Engineer: The target is a bacterial acylphosphatase: MKRAEIIVNGLVQGVGFRYYVLRHAQKLGLKGYVKNLFSGEVLTVVEGEEYKIEELFNLIKIGPPMSDVKNAFIKWFEPKNEFTKFEIRY

The starting binder is a nanobody, numbered sequentially along its chain: EVQLVESGGGVVQPGRSLRLSCAASGFTFDIFSDHWVRQAPGKGLEWIGNIYNNGPTNYNPSLKSLVTISRDDSTNTLYLQMNSLRAEDTAIYYCARLVWDEPGGSSFLKYYWGKGTLVTVSS

Co-folded model of the target and the binder:
Amino acid sequence: MKRAEIIVNGLVQGVGFRYYVLRHAQKLGLKGYVKNLFSGEVLTVVEGEEYKIEELFNLIKIGPPMSDVKNAFIKWFEPKNEFTKFEIRY
Amino acid sequence: EVQLVESGGGVVQPGRSLRLSCAASGFTFDIFSDHWVRQAPGKGLEWIGNIYNNGPTNYNPSLKSLVTISRDDSTNTLYLQMNSLRAEDTAIYYCARLVWDEPGGSSFLKYYWGKGTLVTVSS
Repeated sequence: MKRAEIIVNGLVQGVGFRYYVLRHAQKLGLKGYVKNLFSGEVLTVVEGEEYKIEELFNLIKIGPPMSDVKNAFIKWFEPKNEFTKFEIRY
Repeated sequence: EVQLVESGGGVVQPGRSLRLSCAASGFTFDIFSDHWVRQAPGKGLEWIGNIYNNGPTNYNPSLKSLVTISRDDSTNTLYLQMNSLRAEDTAIYYCARLVWDEPGGSSFLKYYWGKGTLVTVSS
């Protein structure tokens, strides 16, 4: 059990990015949320198995077809076990 | 202990340039990005841009040609260069630092805000 917080910038809002993350995180059995930041980034907060989080991070760096991910950042934390599902937050 | 202090505000004539400074102190090494944000009278907050700790800058598209953000790591100071100032640029200008900190909520990301510096563009 690990926790990561992932941030991407570029053309990442308004391009279906949050739905893309939701679908992949749910398929991987990961829990947490994805949201847009007011400075134009997409934040993903995720808990689960490290290798599944790493796979999600790789998918996030690619993004959906209409996106253009310019930079991607990940930071690891001790899990808080605070999530029961993966969801989009606003 | 952690502190952000903006300076360089004041009354300036239209068409002039102005550089604002933001001195940071008391922060640890887990800094993610530094931001400039402004609030014109009677309006909400408007994000101007940011500089990530590893260097890339990102700007509000509507302001991109008018502003430049830089940082001097040796003095821990963030800068906002504004060119060709107009009356609509009158606002309180804030710097903000986004850090990875102990969780107070559902994320480890946390903003720290300065108190702001007033820029008035007037003849």

Analyst: Every structure here, and every gain, loss or lack of change, is a computed estimate rather than a measurement.

Engineer: The first round is S107E, in the binder's CDR3 loop, where Ser107 hydrogen-bonds to target Glu5. Is the variant likely to gain or lose affinity?

Analyst: It is predicted to lose a great deal. No reliable binding arrangement emerges, possibly because the new carboxylate repels target Glu5 and needs more room than serine.

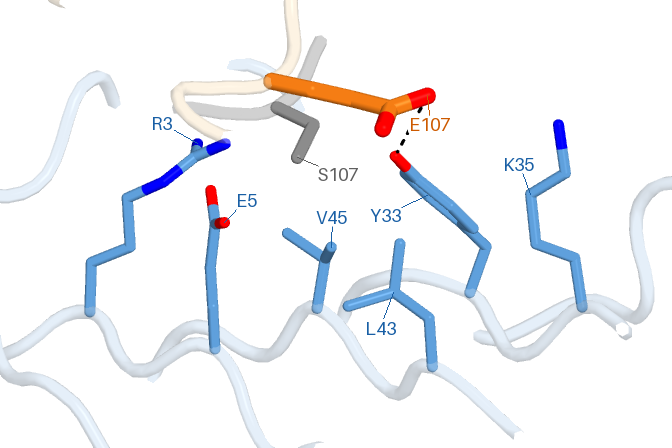
S107E near target Arg3, Glu5 and Tyr33, with the old side chain gray, the new one orange and target residues blue. Here and below, any dashes link polar atoms that lie close in one sampled model; the text follows the consensus of the predictions, so the two can differ.

Engineer: In CDR2, binder Tyr52 hydrogen-bonds to target Asn9 and Glu41 and rests against Asn9 and Phe73. Does Y52I leave binding intact?

Analyst: No, it impairs predicted binding. Isoleucine still meets target Phe73 but cannot make either hydrogen bond. Binder Asn50 picks up a bond to target Glu41, apparently too little to compensate.

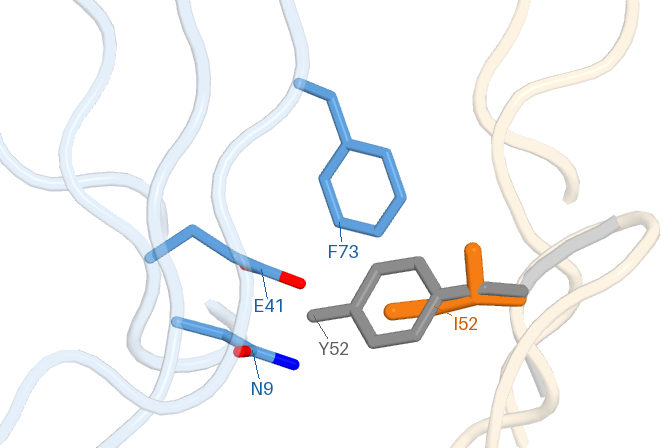
Y52I beside target Asn9, Glu41 and Phe73.

Engineer: Binder Ser106, in CDR3, hydrogen-bonds to target Tyr33 and Arg89 and has a backbone bond with Arg3. With S106N, is binding tightened or loosened?

Analyst: Loosened, going by the prediction. Asparagine has backbone bonds with target Arg3 and Tyr33 and leans on Tyr33, but the Arg89 link disappears, which may explain the loss.

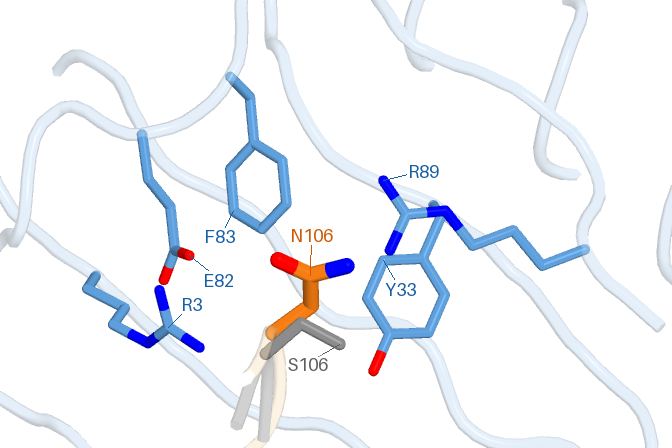
S106N among target Arg3, Tyr33 and Arg89.

Engineer: Pro103 in the binder's CDR3 lies against target Lys80. Is P103D likely to strengthen binding?

Analyst: No, it is expected to weaken it sharply. Although aspartate could in principle pair with lysine, the binder has no dependable placement. Proline's rigidity may be what shapes this loop.

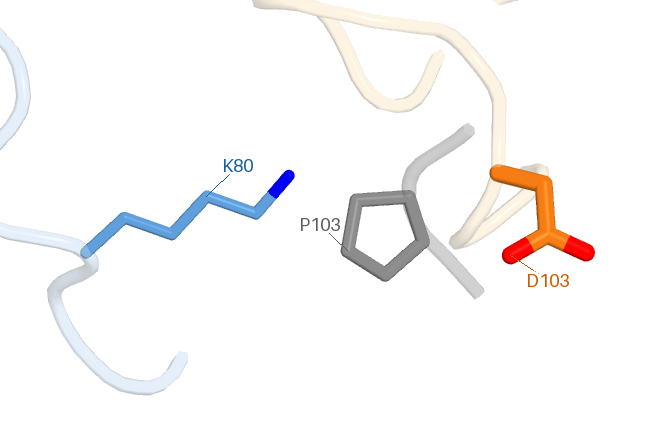
P103D next to target Lys80.

Engineer: Binder Phe32, in CDR1, contacts target Ile7 and Phe73. With F32H, would the binder hold on more firmly?

Analyst: No, far less firmly in the prediction, and the modelled complex is too uncertain to read. Histidine is probably too polar for this greasy patch of the target's strands.

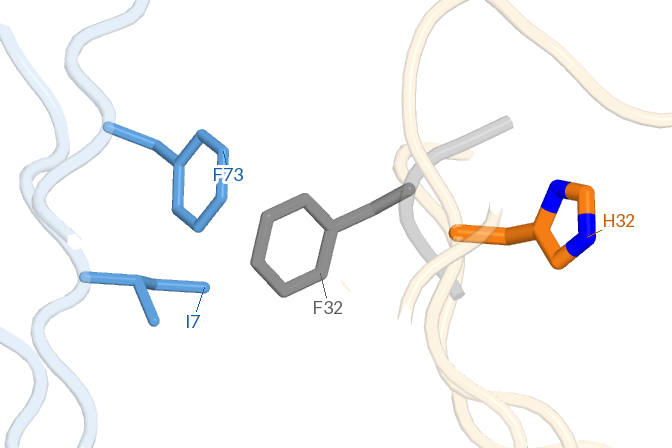
F32H with target Ile7 and Phe73.

Engineer: F32L changes the same contact with target Ile7 and Phe73. Is it a downgrade from the current lead, which is still the starting design?

Analyst: No, a predicted upgrade, and it becomes the current lead. Leucine keeps both contacts and may fit them better while staying nonpolar. Binder Asn58 replaces Tyr52 as the hydrogen-bond partner of target Asn9, binder Tyr52 gains contact with target Asn71, and binder Trp100 leaves target Ile7.

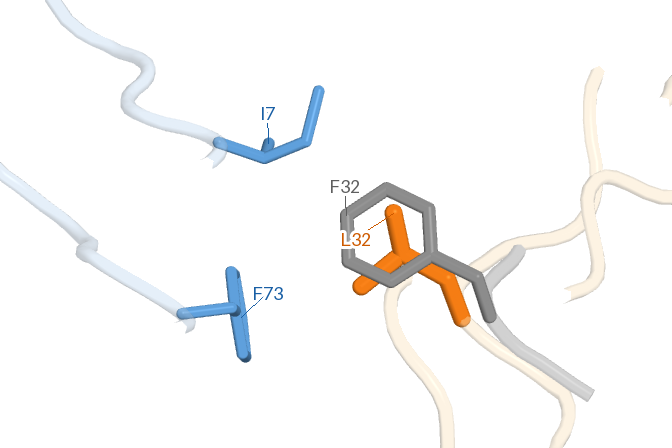
F32L facing target Ile7 and Phe73.

Engineer: In that lead, CDR3's Trp100 sits against target Lys75 and Phe77. Should W100F gain or lose affinity?

Analyst: It is computed to lose heavily, with no convincing bound structure. An aromatic ring alone seems insufficient, so tryptophan's broader surface may matter.

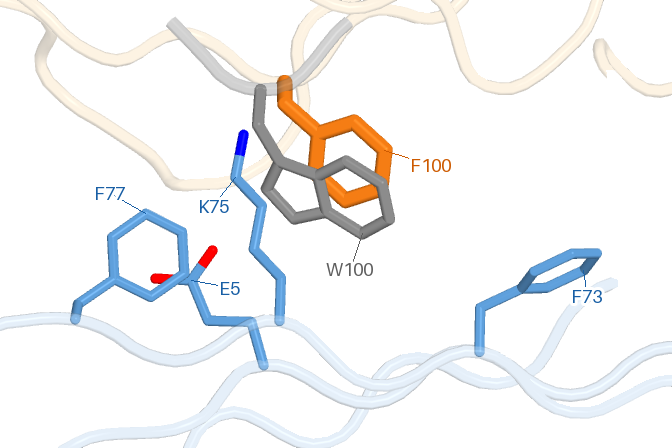
W100F near target Phe73, Lys75 and Phe77.

Engineer: W100D replaces that same partner of target Lys75 and Phe77 with an acid. Does binding survive intact?

Analyst: No, predicted binding is severely impaired, and the placement is again uncertain. Any attraction to target Lys75 presumably cannot repay the loss of the large ring system.

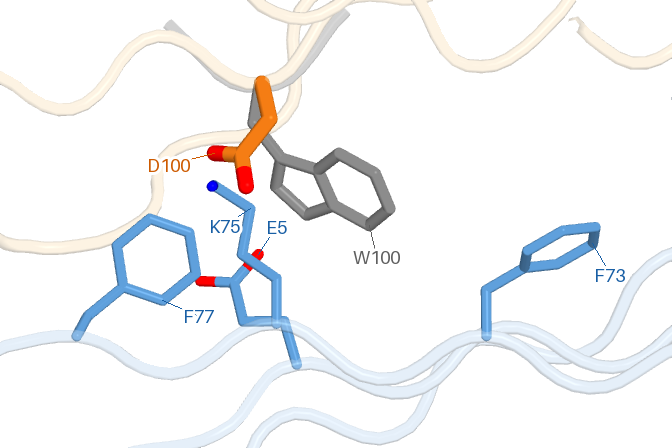
W100D laid onto the earlier design's pose, with target Lys75 and Phe77.

Engineer: Binder Tyr111, in CDR3, rests on Phe38 in a target loop. Does Y111F tighten or loosen binding?

Analyst: It tightens it, as modelled, and joins F32L in the current lead. The ring still meets target Phe38. The hydroxyl looks dispensable, though the unchanged contacts do not explain the gain.

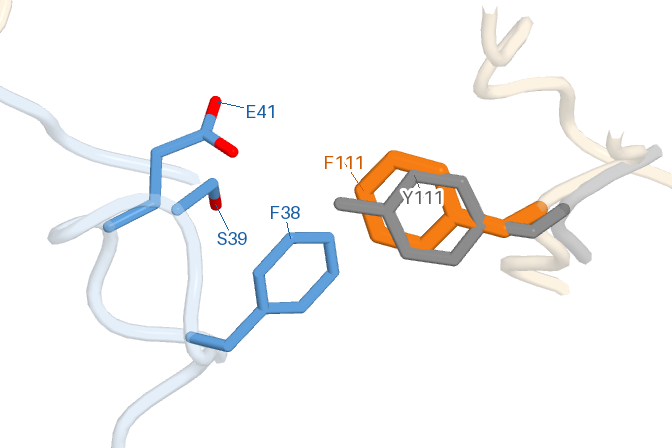
Y111F beside target Phe38, Ser39 and Glu41.

Engineer: Gly105 in the binder's CDR3 makes a backbone hydrogen bond to target Lys80. Is G105N likely to make binding stronger?

Analyst: No, the prediction is much weaker binding. Asparagine only grazes target Lys80, and the bond is gone. The loop may need a backbone shape that glycine adopts more easily.

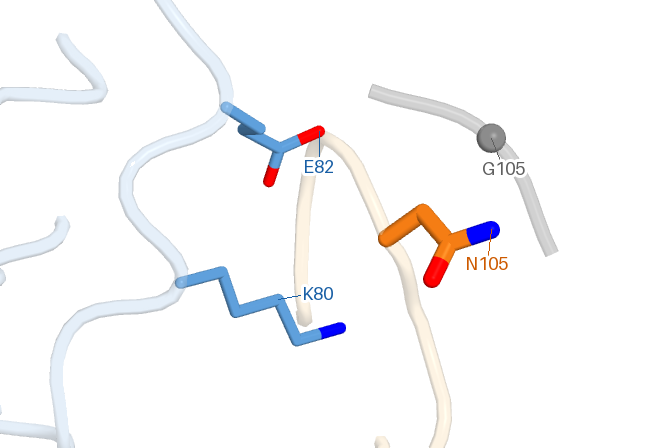
G105N near target Lys80 and Glu82, with the old binder laid onto the new pose.

Engineer: Binder Leu98, in CDR3, hardly reaches target Glu41. Would L98E give a firmer hold?

Analyst: Yes, the computed hold is firmer, so L98E enters the current lead. The glutamate lies close to target Glu41, a like-charge pairing that would normally be unfavorable. Binder Phe111 gains contact with target Leu37, which may help, but the contacts offer no clear explanation.

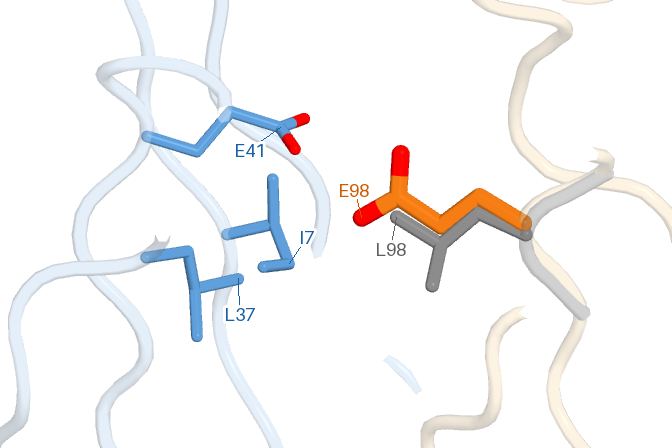
L98E with target Ile7, Leu37 and Glu41.

Engineer: Binder Tyr52 now touches target Asn9, Asn71 and Phe73 and hydrogen-bonds to Glu41. Should Y52W count as a downgrade?

Analyst: Yes, a large predicted downgrade. Tryptophan keeps the packing and adds target Ile7, but loses the Glu41 bond. Isoleucine loses it too, suggesting that tyrosine's hydroxyl is worth more than added surface.

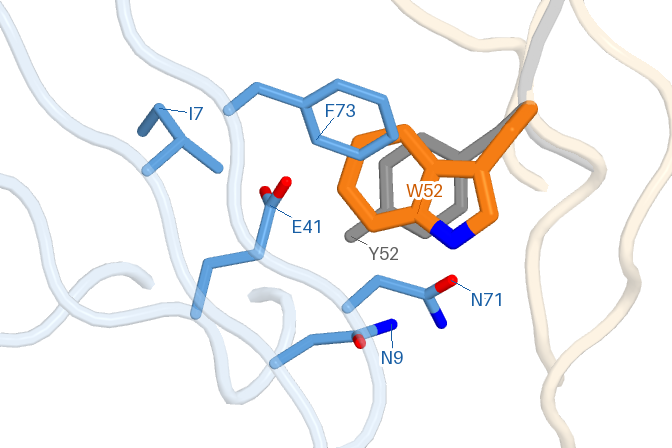
Y52W among target Ile7, Asn9, Glu41, Asn71 and Phe73.

Engineer: In CDR3, binder Leu109 nestles against target Ile7 and Leu43 and has a backbone bond with Glu5. Is L109T likely to raise or lower affinity?

Analyst: Predicted affinity falls steeply. Threonine makes no lasting contact, probably being too short and polar for this patch. Binder Ser106 also loses target Arg3 and Tyr33, although binder Trp100 gains target Glu5, Phe73 and Ile74.

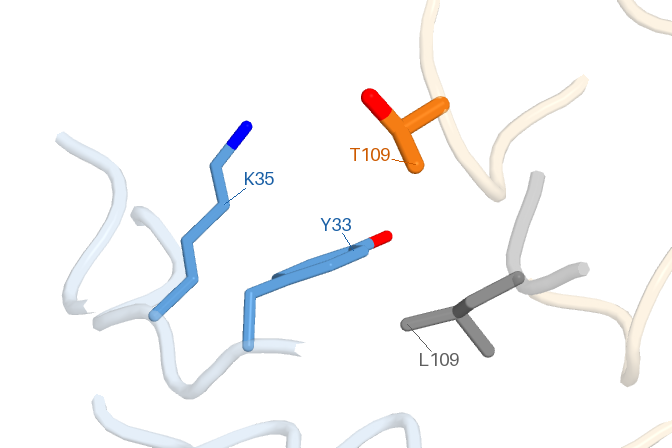
L109T with target Tyr33 and Lys35, the old binder laid onto the new pose.

Engineer: Binder Ser106 bonds to target Arg3, Tyr33 and Arg89 in the current lead, and also presses against Tyr33. Does S106L preserve binding?

Analyst: No, modelled binding suffers. Leucine makes none of those bonds and merely brushes target Lys80 and Glu82. Taken with S106N, this suggests that the site prefers a small side chain bearing a hydroxyl.

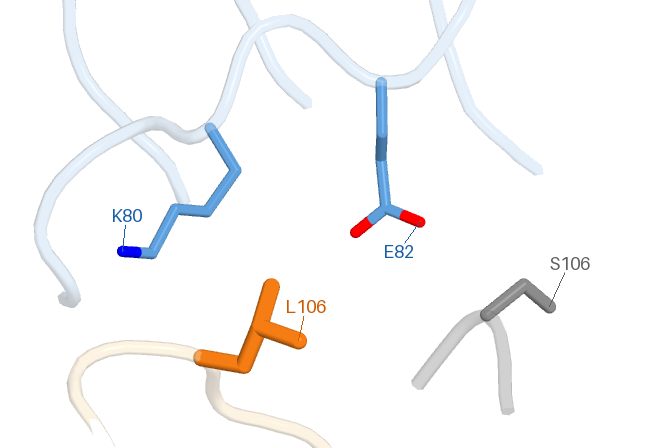
S106L near target Lys80 and Glu82, the old binder laid onto the new pose.

Engineer: W100D comes up again, now with Y111F and L98E present, and binder Trp100 still against target Lys75 and Phe77. Is binding tighter or looser?

Analyst: Far looser, by prediction, and again without a trustworthy complex. The added substitutions do not seem to reduce the need for tryptophan.

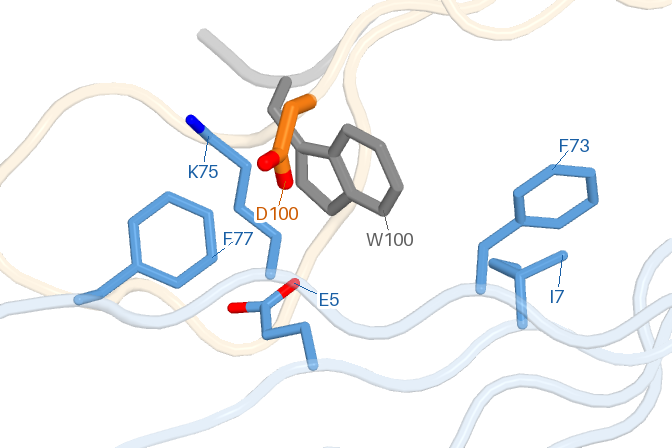
W100D laid onto the earlier design's pose, with target Ile7, Lys75 and Phe77.

Engineer: Binder Phe108, in CDR3, lies against target Arg3, Glu5, Phe77 and Lys80, with a backbone bond to Glu5. Is F108I likely to improve binding?

Analyst: No, it is predicted to weaken it. Isoleucine only skims target Arg3, Glu5 and Lys80. Binder Ser106 loses target Arg3 and Tyr33, while binder Trp100 gains target Glu5 and Ile7. The flat ring probably both fills this site and steadies the loop.

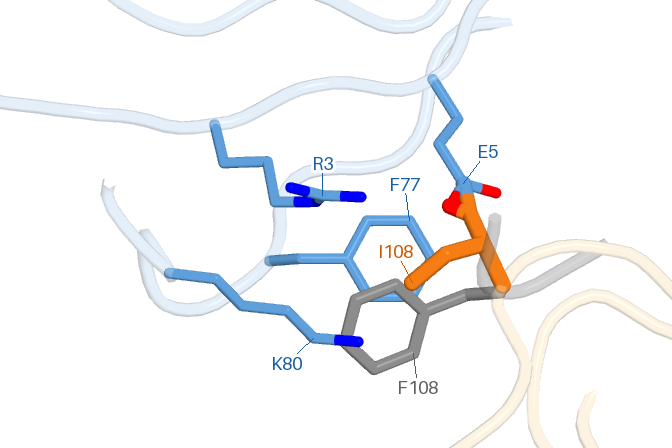
F108I among target Arg3, Glu5, Phe77 and Lys80.

Engineer: Binder Ser107 now has only faint contact with target Arg3, Glu5, Tyr33, Leu43 and Val45. Would S107K grip more firmly?

Analyst: No, the expected grip is much weaker. The binder shifts, lysine scarcely reaches target Lys80 and Glu82, and binder Ser106 loses target Arg3 and Tyr33. Since long side chains of either charge fare badly, limited room is a plausible cause.

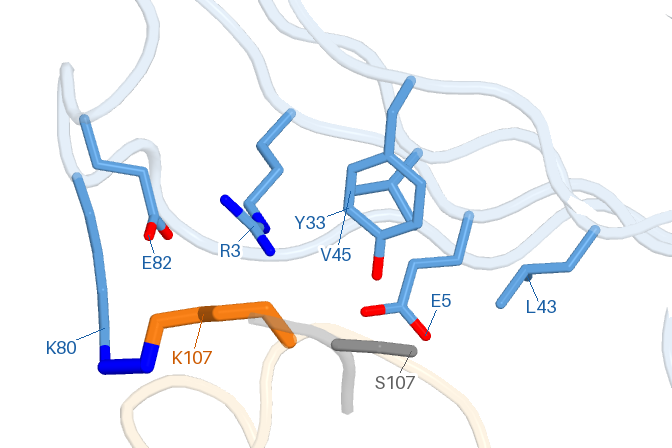
S107K with target Arg3, Glu5, Tyr33, Lys80 and Glu82.

Engineer: Which design ranks best overall?

Analyst: The one carrying F32L, Y111F and L98E, predicted to be far better than the start, with a confidently modelled interface: EVQLVESGGGVVQPGRSLRLSCAASGFTFDILSDHWVRQAPGKGLEWIGNIYNNGPTNYNPSLKSLVTISRDDSTNTLYLQMNSLRAEDTAIYYCAREVWDEPGGSSFLKFYWGKGTLVTVSS

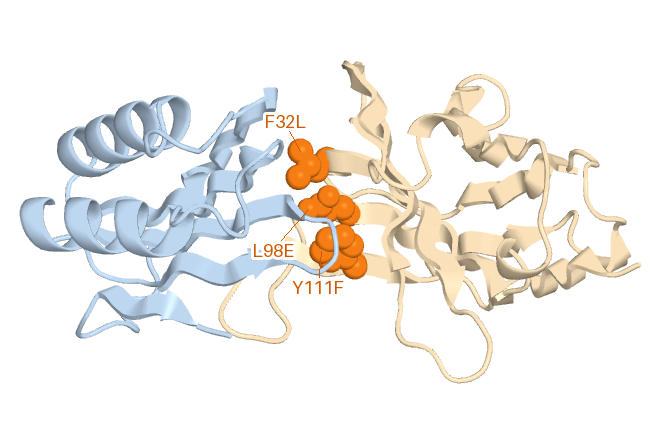
The whole final complex, with the target pale blue, the binder pale orange and side chains that differ from the start as orange spheres.

Engineer: What does this target want from a binder?

Analyst: The predictions favor nonpolar cover across its strands: binder Leu32 on target Ile7 and Phe73, and binder Leu109 on target Ile7 and Leu43. They favor aromatic rings alongside, with binder Trp100 on target Lys75 and Phe77, binder Phe108 spanning target Arg3, Glu5, Phe77 and Lys80, and binder Phe111 on target Leu37 and Phe38.

For polar contacts, they favor binder Tyr52 bonding to target Glu41, and binder Ser106 bonding to target Arg3, Tyr33 and Arg89. Binder Asp30 forms a salt bridge with target Lys75, and binder Asn58 bonds to target Asn9 and Lys70, though no round tests either. Glutamate is preferred to leucine at binder position 98, for unclear reasons.

They also favor keeping the binder's Pro103, Gly105 and Ser107, which probably let CDR3 fold close to the target. They disfavor adding bulk at those positions, shrinking the rings at 100 and 108, making 32 or 109 polar, and introducing a charge merely because an opposite one lies nearby.